Interviewer: What surface does this antibody Fv cover on its target, the bacterial molybdopterin synthase sulfur carrier subunit?

Designer: A hydrophobic patch of strand, an acidic loop and the short helix beside it. Nothing here is measured in a lab: the structures are computed, and each outcome reflects how a prediction rates the interface.

Interviewer: The target sequence is: MPIKIEIPTPMREITAGASHVTVTGSTVKEALADLVRQYPAIEVKLFNDGKLRQYINIFLNDEDIRYLDDLDTQVKDGELVALIPAVSGG

The starting antibody is: VH: EVQLQQSGAELVKPGASVKLSCTASGFYSRYDYAHWVKQRPEQGLEWIGRIQLVTGRTKYDPKFQGKATITADTSSNSAYLQLSSLTSEDTAVYYCSRGTGSTAFLYWGQGTLVTVSA VL: DIQMTQSPSSLSASLGGKVTITCKASQDVNDYLAWYQHKPGKGPRLLIHYASNLQPGIPSRFSGSGSGRDYSFSISNLEPEDIATYYCLQDSKSSTFGGGTKLEIK

A model of the two together, with the target as the first chain:
Amino acid sequence: MPIKIEIPTPMREITAGASHVTVTGSTVKEALADLVRQYPAIEVKLFNDGKLRQYINIFLNDEDIRYLDDLDTQVKDGELVALIPAVSGG
Amino acid sequence: EVQLQQSGAELVKPGASVKLSCTASGFYSRYDYAHWVKQRPEQGLEWIGRIQLVTGRTKYDPKFQGKATITADTSSNSAYLQLSSLTSEDTAVYYCSRGTGSTAFLYWGQGTLVTVSA
Amino acid sequence: DIQMTQSPSSLSASLGGKVTITCKASQDVNDYLAWYQHKPGKGPRLLIHYASNLQPGIPSRFSGSGSGRDYSFSISNLEPEDIATYYCLQDSKSSTFGGGTKLEIK
């Protein structure tokens, strides 16, 4: 079963309306790299100067990856990576 | 906007247990963590632990392992803190907090006073 | 297990003035560092998250900076409502509050 990345609604024009993109990779970092390979225009929405933008939160199966191993967090087939823009009080 | 409502003040005897609740009104997010925080009289804030509300996965500060148990009930949009084997050191105000990402402690409850008195 | 050393433990300053509070972590917290205002009888209020990001609705006279293990928080143009205790919080893997800074305005 492949890895899927759930695309936040504001970015779905970039992924041709897809809410999920099937990717390959053994880490979150590699999964995101494959997403960028498939949809290069999304890179500027996710990264600034090669760093993940502060307002993008990444969850692996509903767990925040910063509580795991950040971008080095391992990903297995059938798992879901969710990209969640930060929701601030304003 | 999320509001966190905590259960009322508790007056309990040493050796007893108590279970505090924290219920969110408004929007429920599957990505939220709930945290519990202790403040003894005239002291600072101490993190007790957290729970991921959907997975049930917990993490505790080592000082509270064996003392505190955090649980959640997604159907009632609630998190709970159970404190066991109460002593005078457990007399404190207990806060719940919720959030995700870099704002993991975004929403706060009003606090619940627990008084442990013989 | 991450220790947070917050300095100073108390401050006294004049209205309109500026204060700076620091937090030093025992190890790198990767900018997962936030600043809170706490007034008696209320839950804490988030001011700054991710080291330097001002929370919406918070006046711009509050600011944060730093990286790695060393973080700073400043309040400029002090107002009477700024009388409170301020805490840093690291939330990289576990969570740890600094010891707090009581701010008085003379």
């Amino acid at each position: 079963m492949p890895i899927k990345i759930e695309i936040p609604t504001p970015m779905r024009e970039i992924t041709a309306g897809a809410s999920h993109v099937t990717v390959t990779g053994s880490t979150v970092k590699e999964a995101l790299a494959d997403l960028v390979r498939q949809y290069p225009a999304i890179e500027v929405k996710l990264f600034n100067d090669g760093k993940l933008r502060q307002y993008i939160n990444i969850f692996l199966n509903d767990e925040d990856i910063r509580y795991l191993d950040d971008l080095d967090t391992q990903v297995k087939d059938g798992e879901l990576v969710a990209l969640i823009p930060a929701v601030s009080g304003g | 906007e999320v509001q966190l409502q905590q259960s009322g003040a508790e007056l309990v005897k040493p050796g007893a247990s108590v279970k505090l609740s924290c219920t969110a009104s408004g929007f429920y997010s599957r990505y939220d963590y709930a945290h519990w925080v202790k403040q003894r009289p005239e002291q600072g804030l101490e993190w007790i632990g957290r729970i991921q509300l959907v997975t049930g996965r917990t993490k505790y500060d080592p000082k509270f392992q064996g003392k505190a148990t955090i649980t959640a009930d997604t159907s009632s949009n609630s998190a709970y803190l159970q404190l066991s084997s109460l002593t005078s050191e457990d007399t404190a105000v207990y806060y719940c907090s919720r959030g995700t990402g870099s704002t993991a402690f975004l929403y706060w409850g009003q606090g619940t006073l627990v008084t442990v008195s013989a | 297990d991450i220790q947070m050393t917050q300095s100073p433990s108390s401050l006294s300053a004049s209205l309109g003035g500026k204060v700076t509070i620091t937090c030093k972590a025992s190890q790198d917290v990767n900018d997962y560092l936030a600043w809170y205002q706490h007034k008696p009888g209320k839950g804490p209020r988030l001011l700054i998250h991710y080291a330097s990001n001002l929370q919406p609705g918070i006046p711009s006279r509050f600011s944060g900076s730093g990286s790695g293990r060393d973080y700073s928080f400043s309040i400029s143009n002090l107002e009477p409502e700024d009388i409170a205790t301020y805490y840093c919080l690291q939330d990289s893997k576990s969570s740890t509050f600094g010891g707090g800074t009581k701010l008085e305005i003379k």

H: and L: mark heavy and light chain residues, numbered sequentially along each chain; unprefixed residues are the target's.

In CDR-H1, H:R30 forms a salt bridge with D62 and H:Y31 lies against F59, A82 and I84. L:Y32 rests on R66. How does H:R30V+H:Y31I+L:Y32V change predicted affinity?

Designer: It falls sharply. L:V32 still reaches R66, but neither new heavy chain residue keeps a steady contact. Shorter side chains probably cannot span the gap, though no single mutation can be blamed.

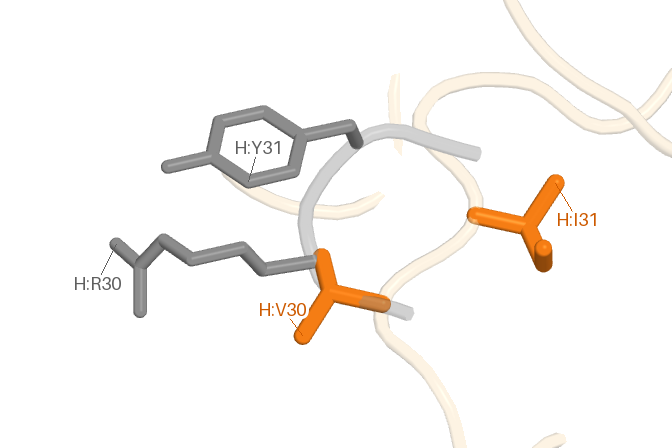
H:Y31I+H:R30V, with old side chains gray and new ones orange; target residues, blue in close-ups, are too distant to appear here. Only one of the repeated predictions is pictured each time, with dashes for its possible hydrogen bonds; the text counts only contacts that most of the models share.

Interviewer: The backbone of H:G101, in CDR-H3, hydrogen-bonds to R66. Is H:G101R worth synthesizing for tighter binding?

Designer: No, it is predicted to bind far worse. The arginine only grazes N57 and D64, and the backbone bond to R66 disappears. This turn may have little room for a side chain.

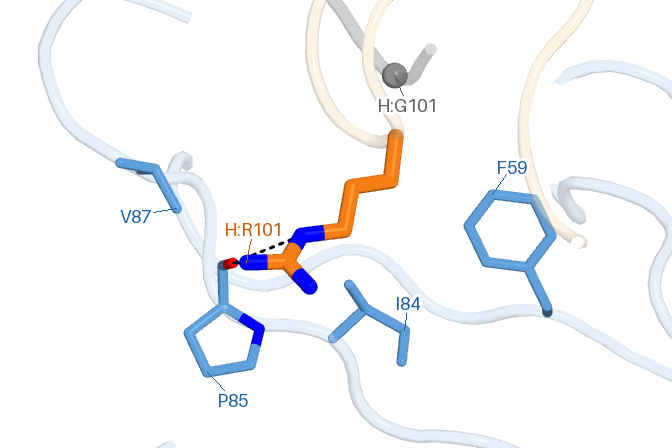
H:G101R with target F59, I84, P85 and V87.

Interviewer: H:Y33 hydrogen-bonds to E63 and the D64 backbone, and packs against D64 and Y67. Does H:Y33R+H:G101D+L:Y32E, which also replaces the glycine and tyrosine at R66, hurt binding?

Designer: Yes, predicted binding suffers badly. The complex is too uncertain for its contacts to be read, so any explanation is speculative.

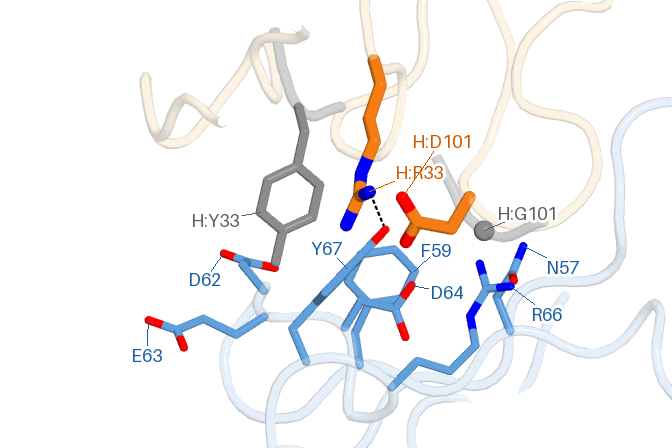
H:Y33R+H:G101D with target E63, D64, R66 and Y67.

Interviewer: H:R50, in CDR-H2, leans on Y67. Does H:R50I improve or worsen binding?

Designer: It worsens predicted binding. Isoleucine still touches Y67, so the contacts don't explain it. Arginine's positive charge may suit this acidic neighbourhood.

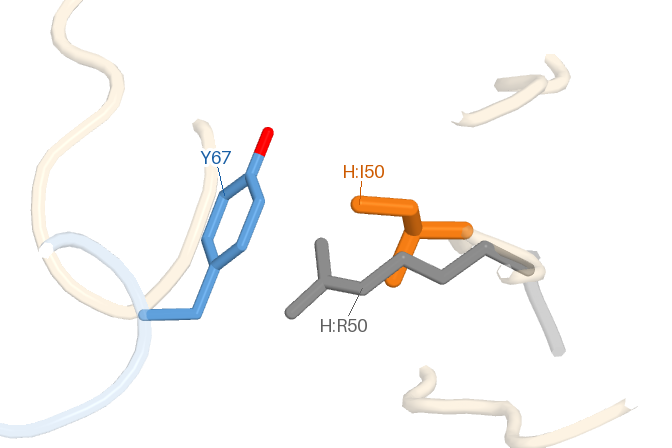
H:R50I with target Y67.

Interviewer: Is H:Y31V+H:R50L+L:Y32R, changing residues on the hydrophobic patch, Y67 and R66 respectively, a better binder than the baseline?

Designer: No, it is predicted to be poorer. H:V31 keeps F59 and I84 but loses A82, while H:L50 stays on Y67. L:R32 pairs with D70 but sits near the positive R66, where repulsion may contribute.

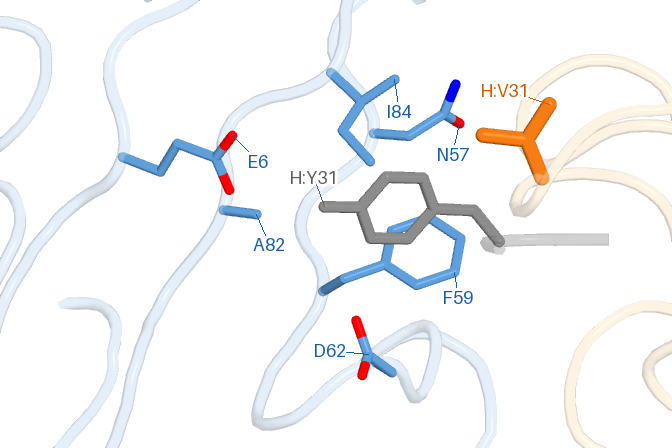
H:Y31V with target F59, A82 and I84.

Interviewer: H:V54, in CDR-H2, only brushes D62. Does H:V54G favour or disfavour binding?

Designer: It favours predicted binding and becomes the baseline. Glycine makes no steady contact, while L:K93 gains a backbone hydrogen bond with R66. Removing a greasy branch beside an aspartate, or freeing the loop, may help the antibody settle.

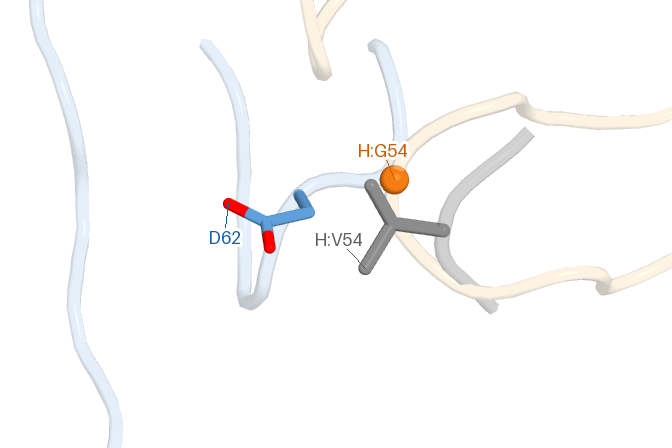
H:V54G with target D62.

Interviewer: H:T100 packs against F59, L:N53 hydrogen-bonds to Q54, and L:S92 skims R66. What does H:T100I+L:N53T+L:S92T do to predicted affinity?

Designer: It holds steady, so the baseline stays. H:I100 remains on F59, L:T53 both bonds to and packs against Q54, and L:T92 remains marginal. L:K93 loses backbone bonds, so gains and losses may cancel.

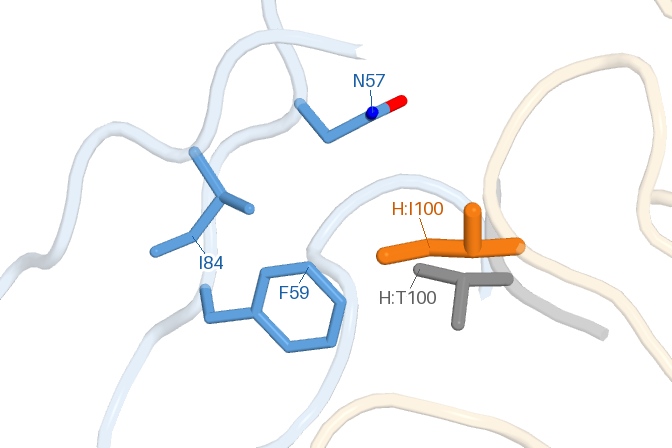
H:T100I with target N57, F59 and I84.

Interviewer: H:Y28, H:D32 and H:L106 have no steady target contact. Is H:Y28T+H:D32A+H:L106Q worth making?

Designer: Probably not; predicted binding looks unchanged. H:Q106 just reaches G89 and the others stay clear, which fits positions outside the core interface.

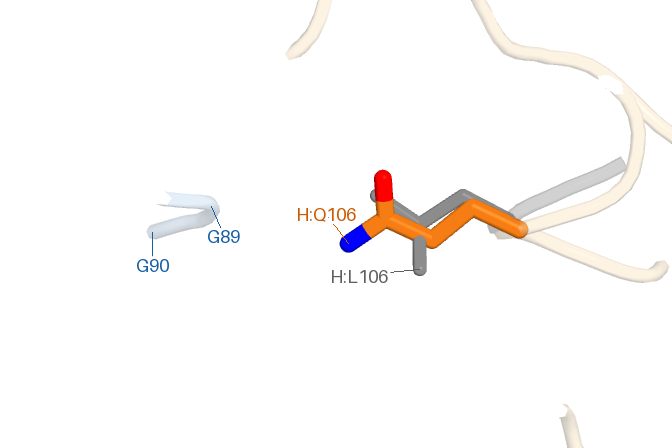
H:L106Q with target G89 and G90.

Interviewer: Does H:T100I alone, replacing that threonine on F59, hurt binding?

Designer: Yes, predicted binding suffers. Isoleucine still packs against F59, but L:Y32 loses D70 and L:K93 loses its backbone-to-backbone bond with R66. The antibody may shift slightly; a greasier side chain is no automatic gain beside an aromatic ring.

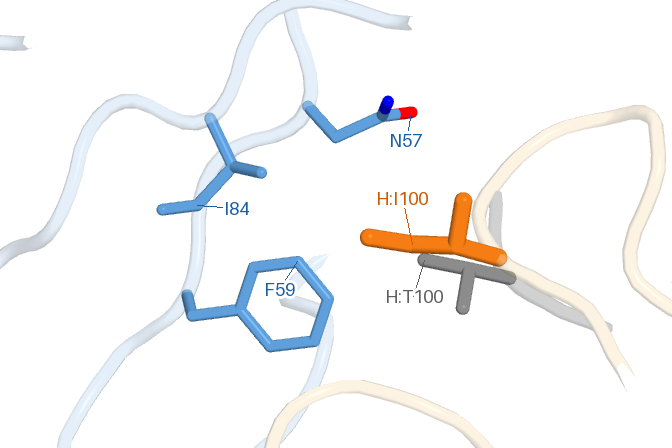
H:T100I with target N57, F59 and I84.

Interviewer: H:Y31 covers F59 and I84, H:S102 grazes N57 and R66, and L:N30 hydrogen-bonds to D70. Does H:Y31K+H:S102L+L:N30L improve or worsen binding?

Designer: The prediction worsens. H:K31 keeps the patch and adds a salt bridge to D62, but H:L102 hardly engages and L:L30 loses D70. The new charge pair apparently cannot offset losing the ring, the hydrogen bond, or both.

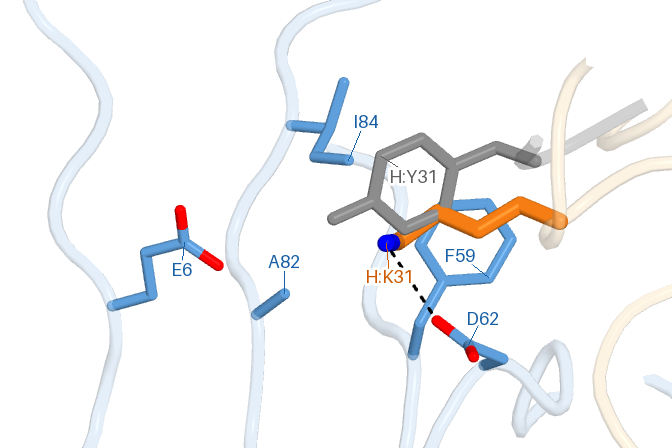
H:Y31K with target F59, D62 and I84.

Interviewer: H:Q52 hydrogen-bonds to the D62 backbone, H:T100 sits on F59, and H:S102 makes only glancing contact. Does H:Q52S+H:T100I+H:S102K beat the baseline?

Designer: Yes, it is the better predicted binder and is carried forward. H:S52 gives up its bond, but H:T55 now engages E63, and H:I100 stays on F59. H:K102 bonds with D64 and the R66 backbone while packing against R66 and Y67. Since H:T100I alone looks harmful, its companions probably supply the gain or change its setting.

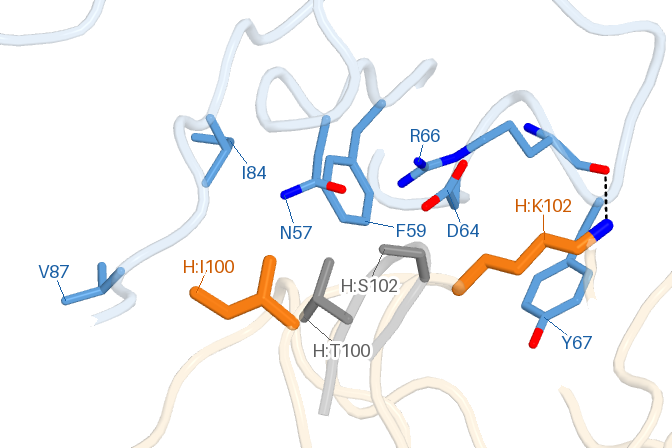
H:S102K+H:T100I with target F59, D64, R66 and Y67.

Interviewer: H:Y33 bonds to E63 and the D64 backbone and lies against Y67. Is H:Y33W favourable or unfavourable?

Designer: It strongly disfavours predicted binding. Tryptophan keeps only the Y67 packing, and H:T55 loses E63 too. The site seems to need tyrosine's particular shape and hydroxyl.

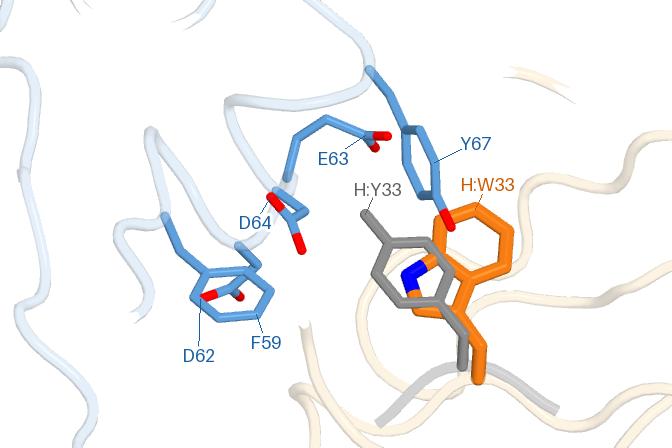
H:Y33W with target E63, D64 and Y67.

Interviewer: H:Y31 covers the patch, H:K102 holds D64, R66 and Y67, and L:K93 bonds to the R66 and L68 backbones. How does predicted affinity respond to H:Y31R+H:K102W+L:K93W?

Designer: It falls. H:R31 pairs with E6 and D62 but loses A82, H:W102 turns toward Q54, N57 and A86, and L:W93 scarcely touches the helix. Losing the lysines' hold there may outweigh the new salt bridges.

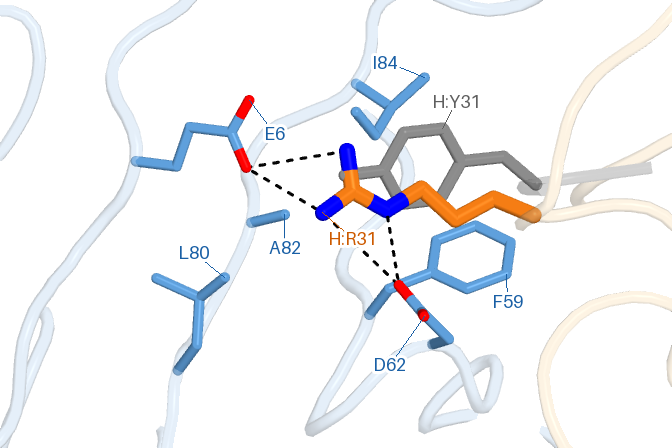
H:Y31R with target E6, F59, D62 and I84.

Interviewer: H:Y33 bonds to the acidic loop, H:R50 rests on Y67, and L:Y50 on Q54. Is H:Y33F+H:R50D+L:Y50W worth synthesizing?

Designer: No, it is expected to bind far worse. H:D50 hydrogen-bonds to Y67 and L:W50 to the Q54 backbone, but H:F33 can only pack. The missing hydroxyl and added negative charge near the acidic loop are both plausible causes.

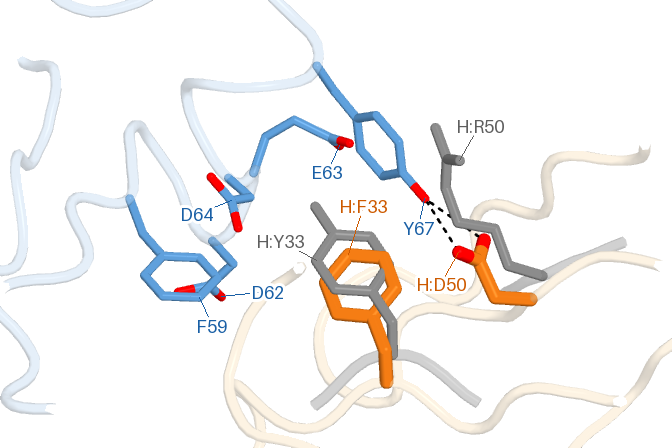
H:Y33F+H:R50D with target E63, D64 and Y67.

Interviewer: H:D32 has no steady contact, L:N53 bonds to Q54, and L:S92 skims R66 and Y67. Before I order H:D32A+L:N53T+L:S92T, does it hurt binding?

Designer: No, it is predicted to help and becomes the baseline. H:A32 stays clear, L:T53 packs against Q54, and L:T92 remains marginal. H:K102 moves toward Q54 and I56, and H:G101 bonds to R66 again. These mutations appear earlier in neutral variants, so the benefit probably depends on their combination or the reshaped CDR-H3.

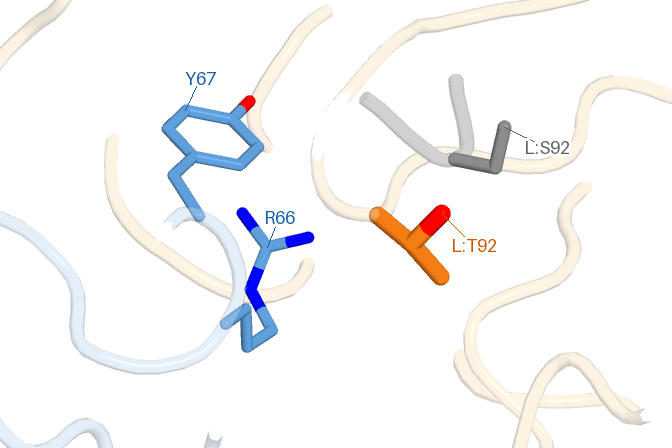
L:S92T with target R66 and Y67.

Interviewer: H:L106 now packs against G89, L:D31 forms a salt bridge with K51, and L:S94 has no steady contact. Does H:L106Q+L:D31N+L:S94T improve or worsen things?

Designer: Neither; the prediction is neutral. The K51 bridge goes, H:Q106 only brushes G89, and L:T94 stays clear. New H:K102 bonds to Q54 and N57 may compensate.

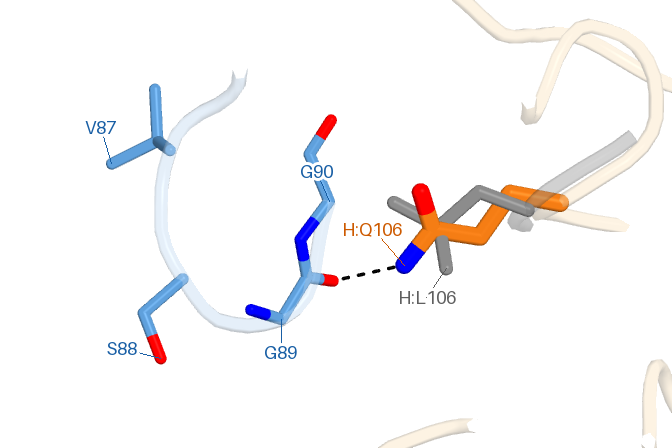
H:L106Q with target V87, S88, G89 and G90.

Interviewer: H:A104 lightly touches R66 and Y67. Is H:A104S+H:L106Q+L:D31N, again changing the partners of G89 and K51, better than the baseline?

Designer: No, they are predicted to be on par. H:S104 gains a hydrogen bond to Y67 while the G89 and K51 contacts vanish, possibly an even trade.

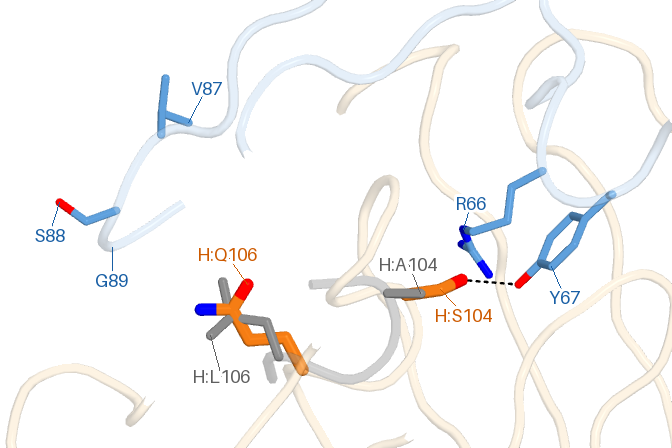
H:A104S+H:L106Q with target R66, Y67 and G89.

Interviewer: At those same positions, beside Y67, G89 and K51, does H:A104S+H:L106E+L:D31K favour binding?

Designer: It neither favours nor disfavours predicted binding. H:S104 again bonds to Y67, H:E106 grazes G90, and L:K31 has no steady contact. That even a charge reversal is tolerated suggests the K51 bridge contributes little.

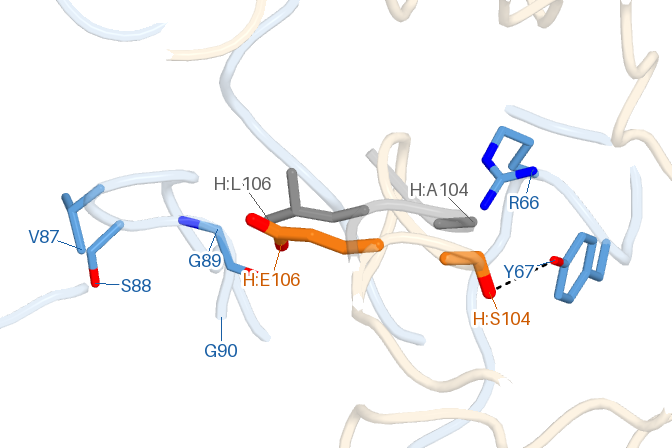
H:L106E+H:A104S with target R66, Y67, G89 and G90.

Interviewer: Which design comes out best overall?

Designer: The baseline carrying H:D32A+H:Q52S+H:V54G+H:T100I+H:S102K+L:N53T+L:S92T. Its interface is confidently modelled, and it is predicted to bind far better than the start.

Its sequence is: VH: EVQLQQSGAELVKPGASVKLSCTASGFYSRYAYAHWVKQRPEQGLEWIGRISLGTGRTKYDPKFQGKATITADTSSNSAYLQLSSLTSEDTAVYYCSRGIGKTAFLYWGQGTLVTVSA VL: DIQMTQSPSSLSASLGGKVTITCKASQDVNDYLAWYQHKPGKGPRLLIHYASTLQPGIPSRFSGSGSGRDYSFSISNLEPEDIATYYCLQDTKSSTFGGGTKLEIK

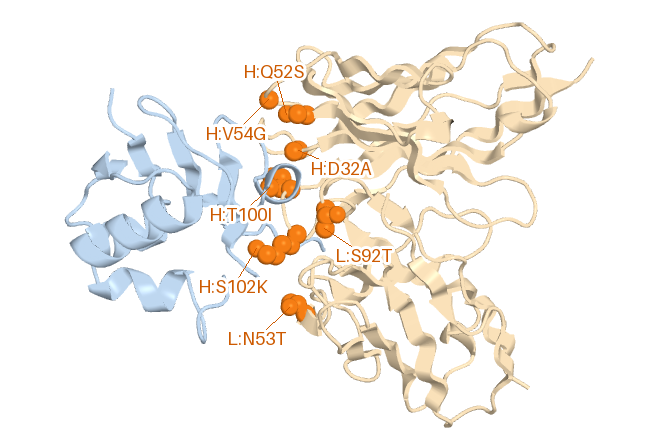
The final complex, with the target pale blue, the antibody pale orange and mutated side chains as orange spheres.

Interviewer: So what does this target want from a binder?

Designer: The predictions favour an interface centred on D62, E63, D64, R66 and Y67, flanked by the F59 patch. The clearest preferences, from single mutations, are tyrosine at H:33 for the acidic loop, glycine at H:101 beside R66, arginine at H:50 against Y67, and glycine over valine at H:54.

Evidence from combined mutations also favours tyrosine at H:31 over the patch, tyrosine at L:32 against R66, and lysine at H:102. H:R30 and H:R57 complement the acidic loop in the model, while L:D91 pairs with R66 and L:K93 lies against the helix.

The predictions argue against a large side chain at H:101, losing the hydroxyl at H:33, or trading the H:31 ring for smaller or charged residues. Contacts with K51 and the glycine tail look dispensable, and an added salt bridge or hydrogen bond offers little expected gain if it costs the central fit.